The starting design was a 70-residue helical minibinder against an HxlR-family DNA-binding transcriptional regulator from Chitinophaga. Every structure and outcome described here reflects a prediction model's reading of the interface, and none was measured in a laboratory.

Target sequence: MKAAVNRHPGCDYKGKTRGLNDAMELLQGKWKVLIIAVLCCRGRKRFTELQQEVEGISARMLTRELQVLELNQLVQRTVCSTKPVTVQYEITPYGKTLEQIVMQLMDWGLGHRRRIMSATLSVSSLPDSSPLCAQPDN

Starting binder: SSDAEMKRMAQEHPEDMVDVLEKKGIDQDPEAMLEMFRKMFGGDGDEAQAQKDAEMMLKIVMARLAEKAQ

In silico complex, binder last:
């Protein structure tokens, strides 16, 4: 049995699907896009600074993620002539080509969260005023 | 090989770790340093590996601190 054939000449749908799969395989997981976002937005970072900026990541996971990002030429280690000498991580020019994509994912995710949170609050009997504003000390 | 990668990472960043310890004022308290490293290397589901990583980092950092004291 033969499925309907896509006859849009000039559209390399299978090639584009392979590209999407490769991008998702590289960027999948909780941490890689967050690391990229920090390095794009906050600049060059020492390991501990990066771990602090990416809340919740363990040092072992950060090590593994940075190695993957380095292997894929998205992040580079820089030996800095600080006193004493330090090793810092920096987005590469190639890695910076992902910046817009990552920022748009972040913006989309925030919008999605607001949409779902708003729907949940509308269903609850909570006052419409500001239950979240009543968080006093946290 | 994952352990080898962690050892290399630990050996590349001793000054970074020392700076953090000094700012926290725990650079002369091995138990406090170990506890901080347990948290740094901690991840859900593998506390034994986190302990092993923390002990390795402590050894590297204590050697570096001894060098600075000269």
């Amino acid at each position: 049995m033969k499925a309907a054939v896509n006859r849009h000449p000039g559209c390399d749908y299978k090639g584009k699907t392979r590209g999407l799969n490769d991008a998702m395989e590289l960027l999948q997981g909780k941490w890689k896009v967050l690391i990229i976002a920090v390095l794009c937005c906050r600049g060059r970072k020492r390991f501990t600074e990066l771990q602090q900026e990416v809340e919740g990541i363990s040092a072992r996971m950060l090590t593994r993620e940075l190695q993957v990002l380095e292997l894929n030429q998205l992040v580079q280690r820089t030996v800095c002539s600080t006193k004493p000498v330090t090793v810092q991580y920096e987005i590469t020019p190639y890695g910076k080509t992902l910046e817009q994509i990552v920022m748009q994912l972040m913006d989309w995710g925030l919008g999605h969260r607001r949409r779902i949170m708003s729907a949940t609050l509308s269903v609850s009997s909570l006052p419409d005023s500001s239950p979240l504003c009543a968080q006093p000390d946290n | 090989s994952s352990d080898a990668e962690m050892k290399r990472m630990a050996q590349e960043h001793p000054e970074d770790m020392v700076d953090v310890l000094e700012k926290k004022g725990i650079d002369q308290d091995p138990e406090a340093m170990l506890e901080m490293f347990r948290k740094m290397f901690g991840g859900d589901g593998d506390e034994a590996q986190a302990q092993k990583d923390a002990e390795m980092m402590l050894k590297i950092v204590m050697a570096r601190l001894a060098e600075k004291a000269q």

The binder's first helix made most of the contacts. Its M6 lay against the target's R60 and T63, its M9 against F47 and T63, and its H13 against F47, V87 and Y89. Binder D16 hydrogen-bonded to the target's backbone at F47 and T48. Acids on the binder paired with target arginines: D3 and third-helix D53 with R60, E12 with R77, and D19 with R46. The second helix brought M40 and F41 up to the target's A59. This design served as the first lead, and every edit below was made to the binder.

## Round 1: E15K and M40I

In the first helix, E15 rested on the target's P84, while M40 in the second made backbone hydrogen bonds to target Q51 and A59. Together the edits were predicted to impair binding severely. The model found no reliable placement for the variant. Either the charge reversal or a branched isoleucine disturbing the bonded backbone could have been responsible.

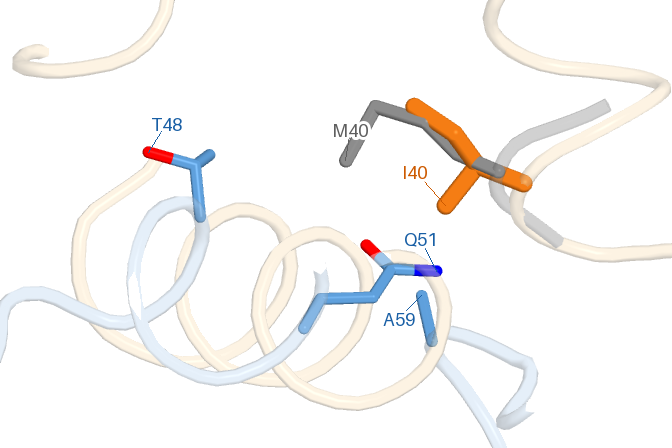
M40I overlaid on the earlier pose, with the old side chain gray, the new one orange, and target T48, Q51 and A59 blue. In every panel, a dashed line is a polar contact in that particular model; the description keeps to bonds found in a majority of the models.

## Round 2: E5T and E15F

These edits replaced two first-helix glutamates, E5 against the target's Q67 and E15 against its P84. By the model, the variant was far less likely to bind. Its position was uncertain, though losing two negative charges may have weakened attraction to this arginine-rich site.

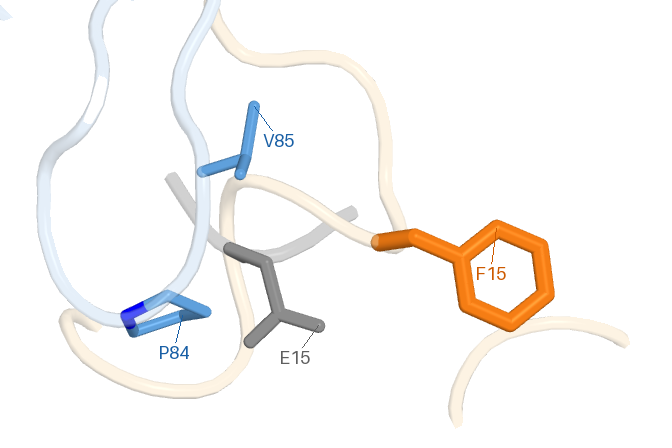
E15F overlaid on the earlier pose, beside target P84 and V85.

## Round 3: M6F

An aromatic ring replaced the flexible methionine lying against the target's R60 and T63. Predicted binding fell sharply. No trustworthy complex emerged, suggesting that a broad, rigid ring could not fit where methionine had.

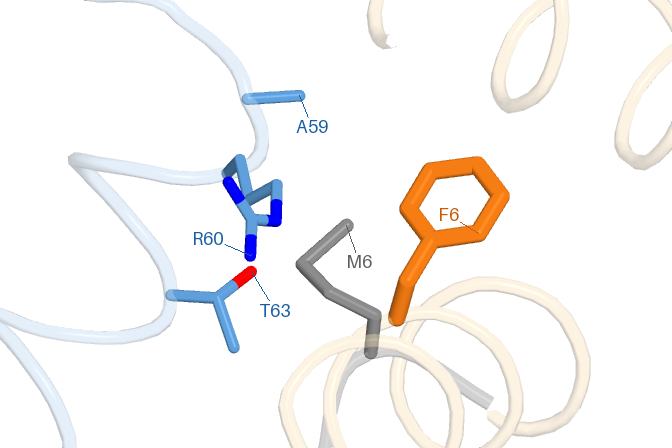
M6F beside target A59, R60 and T63.

## Round 4: D16E and F41E

D16 hydrogen-bonded to the target's F47 and T48, and second-helix F41 covered target A59. The model rated this pair much less likely to bind and could not settle on an arrangement. Glutamate's extra carbon may have spoiled the hydrogen-bond geometry at 16, or a charge may have been unwelcome against alanine.

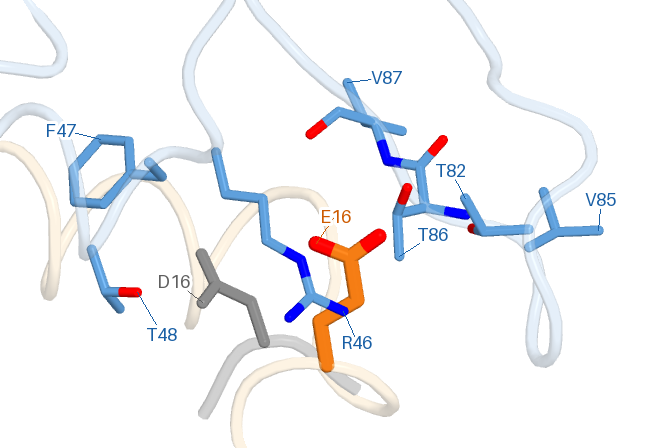
D16E overlaid on the earlier pose, near target R46, F47 and T48.

## Round 5: D3V

Near the start of the first helix, D3 formed a salt bridge with the target's R60. Valine there was predicted to impair binding greatly. The variant had no dependable pose, probably because a nonpolar side chain could not replace that charge pairing.

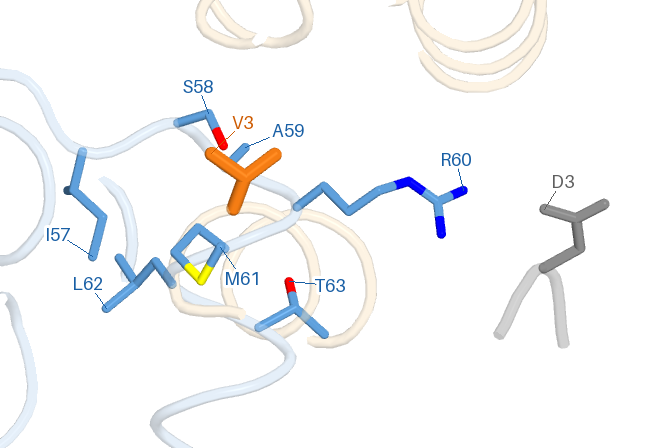
D3V overlaid on the earlier pose, near target A59, R60 and M61.

## Round 6: M6I

The methionine against the target's R60 and T63 became a shorter, branched isoleucine. This was predicted to improve binding, and the variant became the current lead. I6 touched the same two residues, so the gain may have come from a snugger fit, or from having less flexibility to lose on binding.

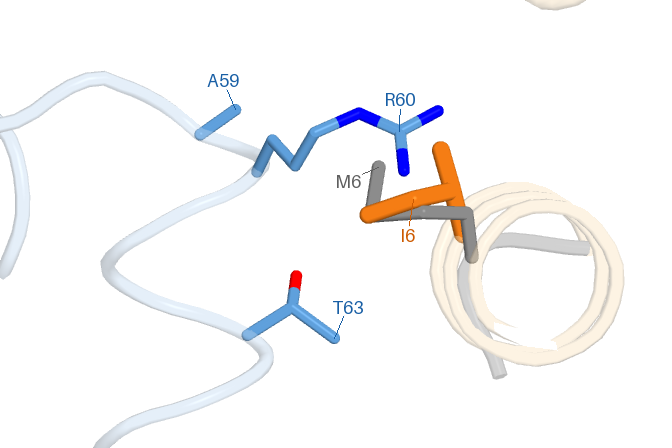
M6I beside target A59, R60 and T63.

## Round 7: S1P and H13N

S1, at the binder's tip, had no lasting target contact. H13 nestled against the target's F47, V87 and Y89, hydrogen-bonding to the last. The variant was less likely to bind, by the model, and was dropped. P1 gained packing against target R60 and R64 and a backbone hydrogen bond to R60, but N13 only grazed histidine's former partners. Losing the ring probably outweighed the new contacts.

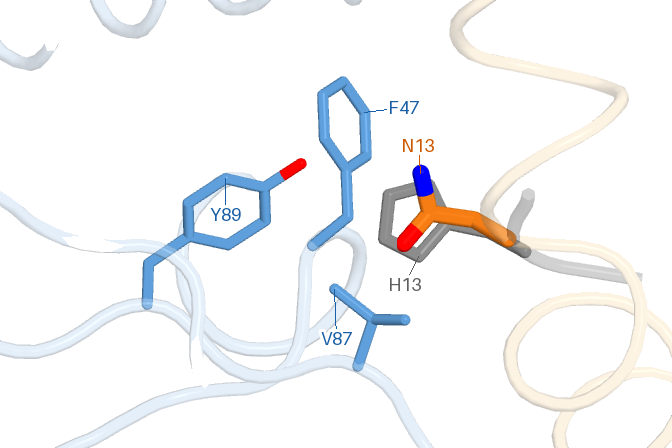
H13N beside target F47, V87 and Y89.

## Round 8: H13N, E31Q and Q49L

H13 occupied the target's F47, V87 and Y89 patch, second-helix E31 had no regular target partner, and third-helix Q49 leaned on target R60. The combination was predicted to impair binding heavily. No clear pose remained. H13N was a plausible contributor, although the other edits could have added to the loss.

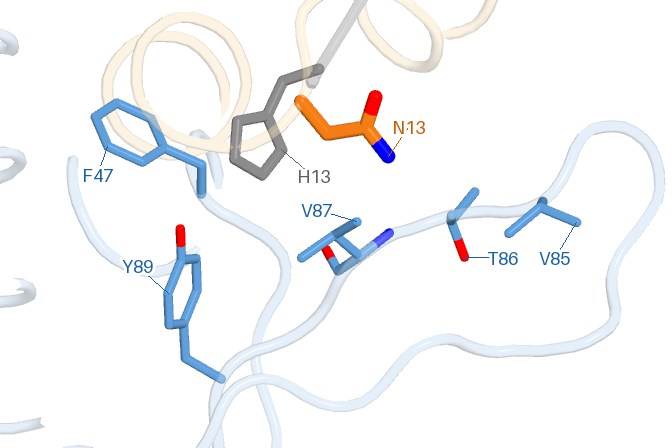
H13N overlaid on the earlier pose, near target F47, V87 and Y89.

## Round 9: S1P and M17F

S1 had no firm hold on the target, and first-helix M17 touched target T48. The model judged this variant more likely to bind, so both edits joined I6 in the current lead. P1 lay against the target's R60, T63 and R64, with a backbone hydrogen bond to R60. F17 reached target F47 as well as T48, while binder E5 lost its packing against target Q67. Both new rings plausibly extended the interface, but neither was tested alone.

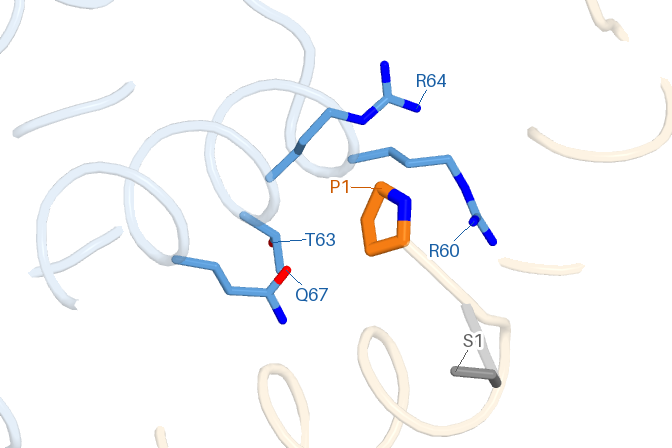
S1P near target R60, T63, R64 and Q67, with the old binder overlaid on the new pose.

## Round 10: H13N

In the current lead, H13 still lay against the target's F47, V87 and Y89, though without its hydrogen bond. Asparagine alone made binding far less likely, by the model. The binder could no longer be placed reliably, which suggested that histidine's ring packing mattered and a small amide could not supply it.

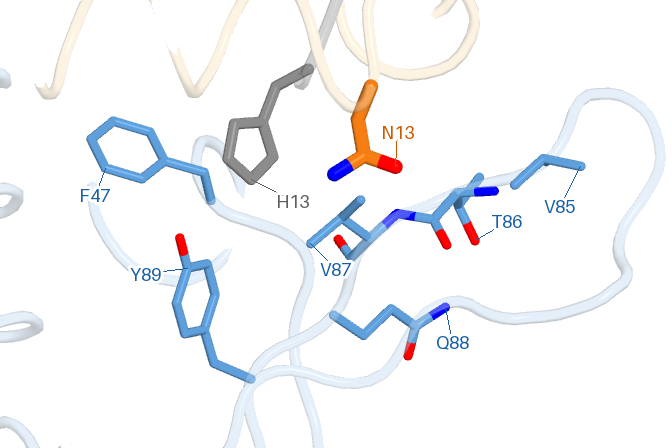
H13N overlaid on the earlier pose, beside target F47, V87 and Y89.

## Round 11: I6Y

Tyrosine replaced the isoleucine resting on the target's R60 and T63. A large loss of binding was predicted, with no convincing complex. Taken with M6F, this suggested too little room for an aromatic side chain.

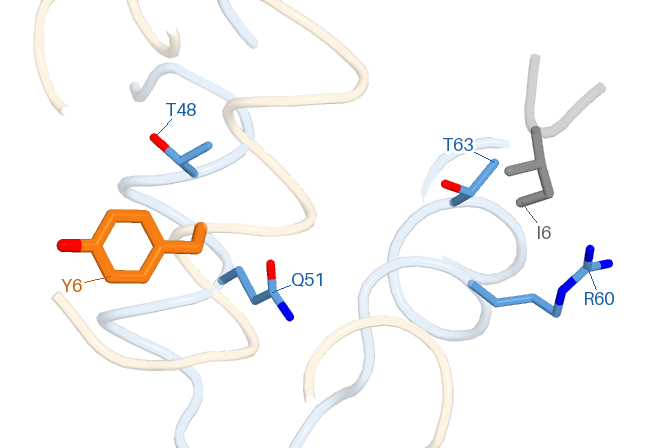
I6Y overlaid on the earlier pose, near target R60 and T63.

## Round 12: I6D and H13P

Both edits fell on first-helix packing residues, I6 against the target's R60 and T63, and H13 against its F47, V87 and Y89. The variant was much less likely to bind, by the model, and its pose was unresolved. Aspartate may have sacrificed nonpolar packing despite the nearby arginine, while proline removed the histidine ring and could have distorted the helix.

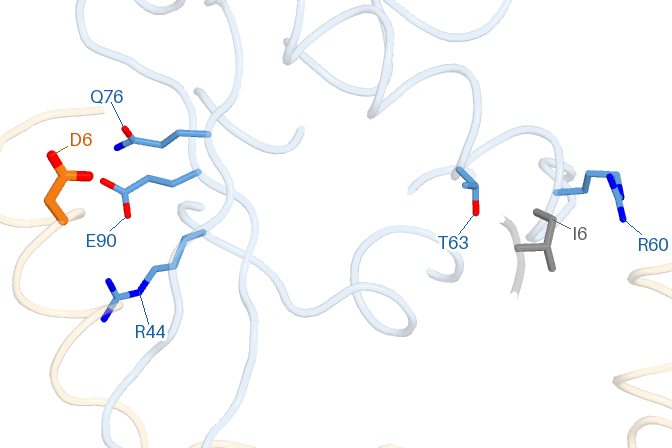
I6D overlaid on the earlier pose, near target R60 and T63.

## Round 13: Q28N, G42Q and M62Q

Loop residue Q28 and third-helix M62 made no consistent target contact, and G42, also in a loop, just brushed the target's S58. The three edits were predicted to improve binding and passed into the current lead. Q42 still only brushed S58, and N28 and Q62 gained no partners, so the contacts did not explain the result.

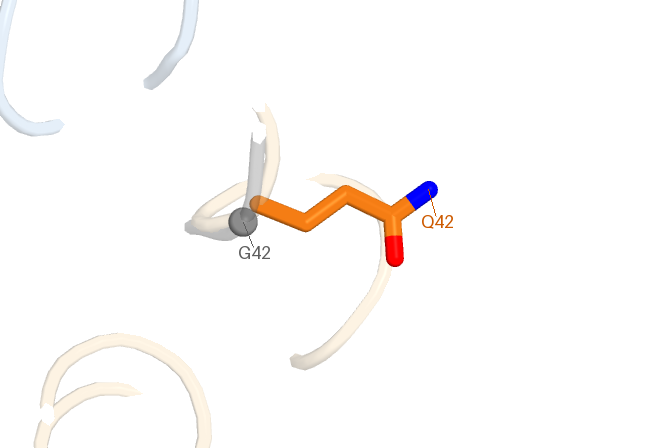
G42Q, with no target residue near enough to be drawn.

## Round 14: E5K, D16L and F41W

E5 skimmed the target's T63 and Q67, and F41 covered its A59. D16 hydrogen-bonded to target F47 and T48 and by now also formed a salt bridge with target R46. Modelled binding deteriorated badly, leaving no credible pose. Leucine could make none of aspartate's polar side-chain bonds, a likely cost, although the added positive charge or bulky tryptophan may also have hurt.

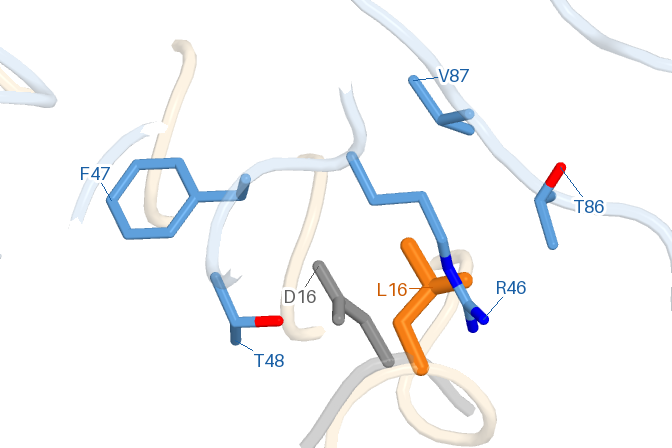
D16L overlaid on the earlier pose, near target R46, F47 and T48.

## Round 15: F17Y and Q49D

F17 sat against the target's F47 and T48, and Q49 against its R60. These edits were predicted to impair binding strongly. The model offered no secure arrangement. Tyrosine's hydroxyl may have been buried without a partner, or the shorter aspartate may have lost glutamine's packing despite complementing arginine's charge.

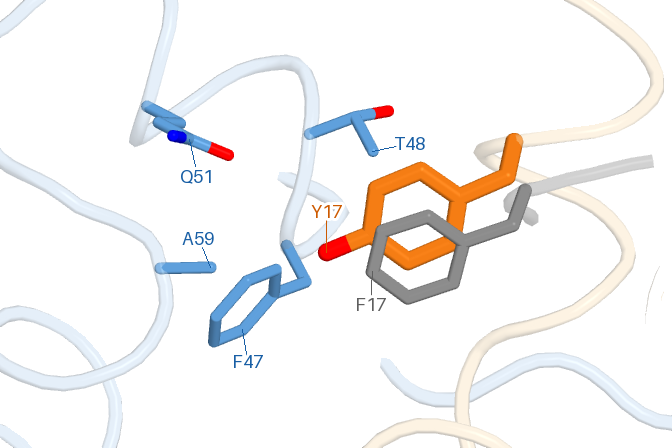
F17Y beside target F47, T48, Q51 and A59.

## Round 16: S2N and E12D

S2 by now made only glancing contact with the target's R60, whereas E12 formed a salt bridge with its R77. By the model, binding became far less likely. N2 stayed marginal, and D12 lost the bridge, scarcely reaching target R77 and V87. Aspartate, one carbon shorter, probably lacked the reach, though its effect was not isolated.

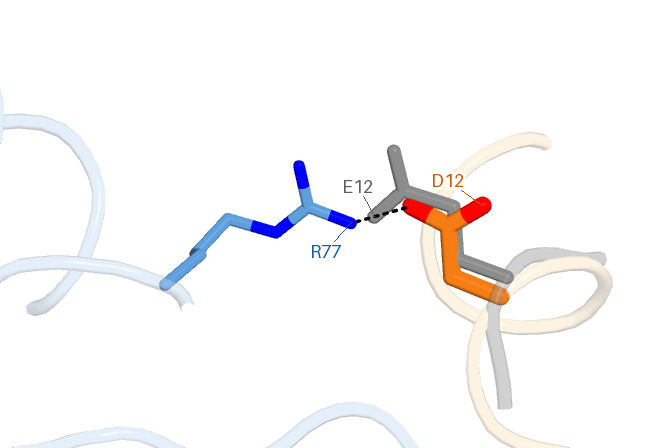
E12D beside target R77.

## Round 17: D16S and F41H

D16 bonded to the target's R46, F47 and T48, while F41 lay over its A59. The prediction was a steep decline in binding, with no well-defined complex. Serine lacked aspartate's charge and histidine was more polar than phenylalanine, and either difference could account for it.

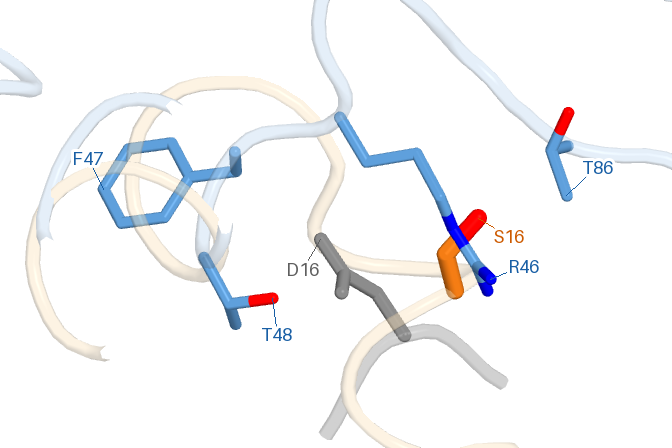
D16S overlaid on the earlier pose, near target R46, F47 and T48.

## Round 18: P14V and L21A

Neither P14 nor L21, both in the first helix, had a persistent target contact. The variant was more likely to bind, by the model, and took over as the current lead. V14 and A21 also stayed off the target, but binder M40 gained packing against target T48. Removing a helical proline or trimming leucine may have let the helices settle differently.

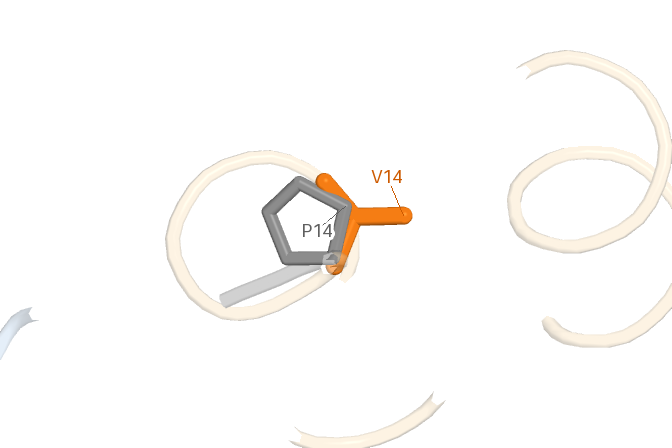
P14V, with no target residue near enough to be drawn.

## Round 19: D3E

This edit lengthened the acid that formed a salt bridge with the target's R60. Predicted binding was essentially unchanged, and the current lead kept D3. E3 made only slight contact with R60. Set beside D3V, this suggested that a negative or polar side chain here mattered more than the exact bridge.

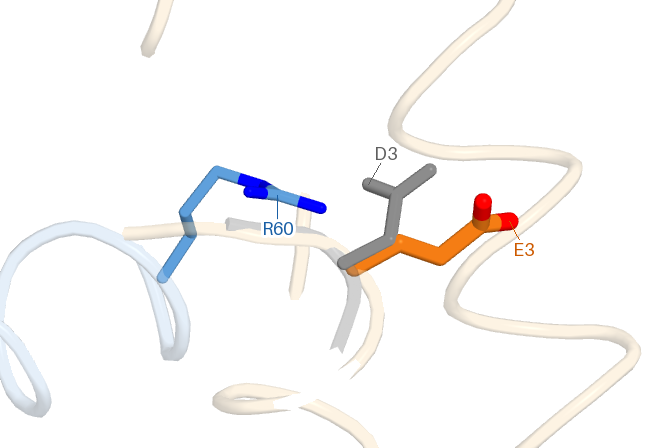
D3E beside target R60.

## The final design

The best design came from round 18 and carried S1P, M6I, P14V, M17F, L21A, Q28N, G42Q and M62Q. By the model, it was far more likely to bind than the start, and its interface was predicted with confidence.

Final binder: PSDAEIKRMAQEHVEDFVDVAEKKGIDNDPEAMLEMFRKMFQGDGDEAQAQKDAEMMLKIVQARLAEKAQ

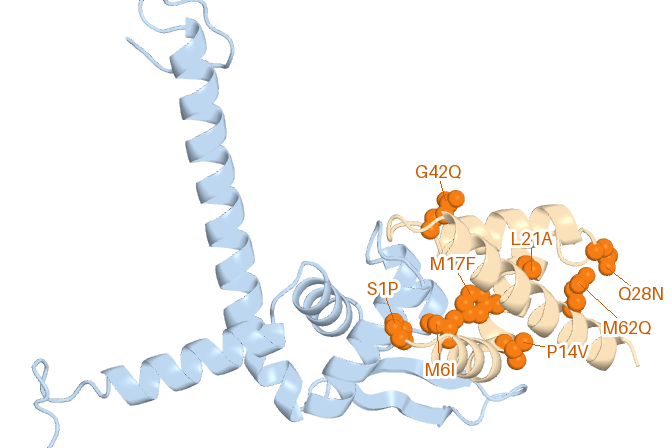
The final complex, with the target pale blue, the binder pale orange, and side chains that differ from the start as orange spheres.

## What this target wanted

The predictions favored a closely fitted first helix: a nonaromatic, nonpolar residue at binder position 6, preferably isoleucine, against target R60 and T63, and histidine at 13 against target F47, V87 and Y89. Binder P1, M9, F17, M40 and F41 extended the packing, although their separate contributions were untested.

They also favored acids facing the target's arginines, with binder D3 and D53 at R60, E12 at R77, and D16 and D19 at R46. Position 3 accepted either acid, whereas 12 appeared to need glutamate's reach. Position 16 appeared to need aspartate's fit to the target backbone, though it was only ever edited alongside F41.

The predictions argued most directly against aromatics at 6, asparagine at 13 and valine at 3, and less directly against replacing E15, D16, F41 or Q49. Two of the predicted gains came from edits with little or no target contact, so the model favored preserving the anchoring residues while refining the scaffold around them.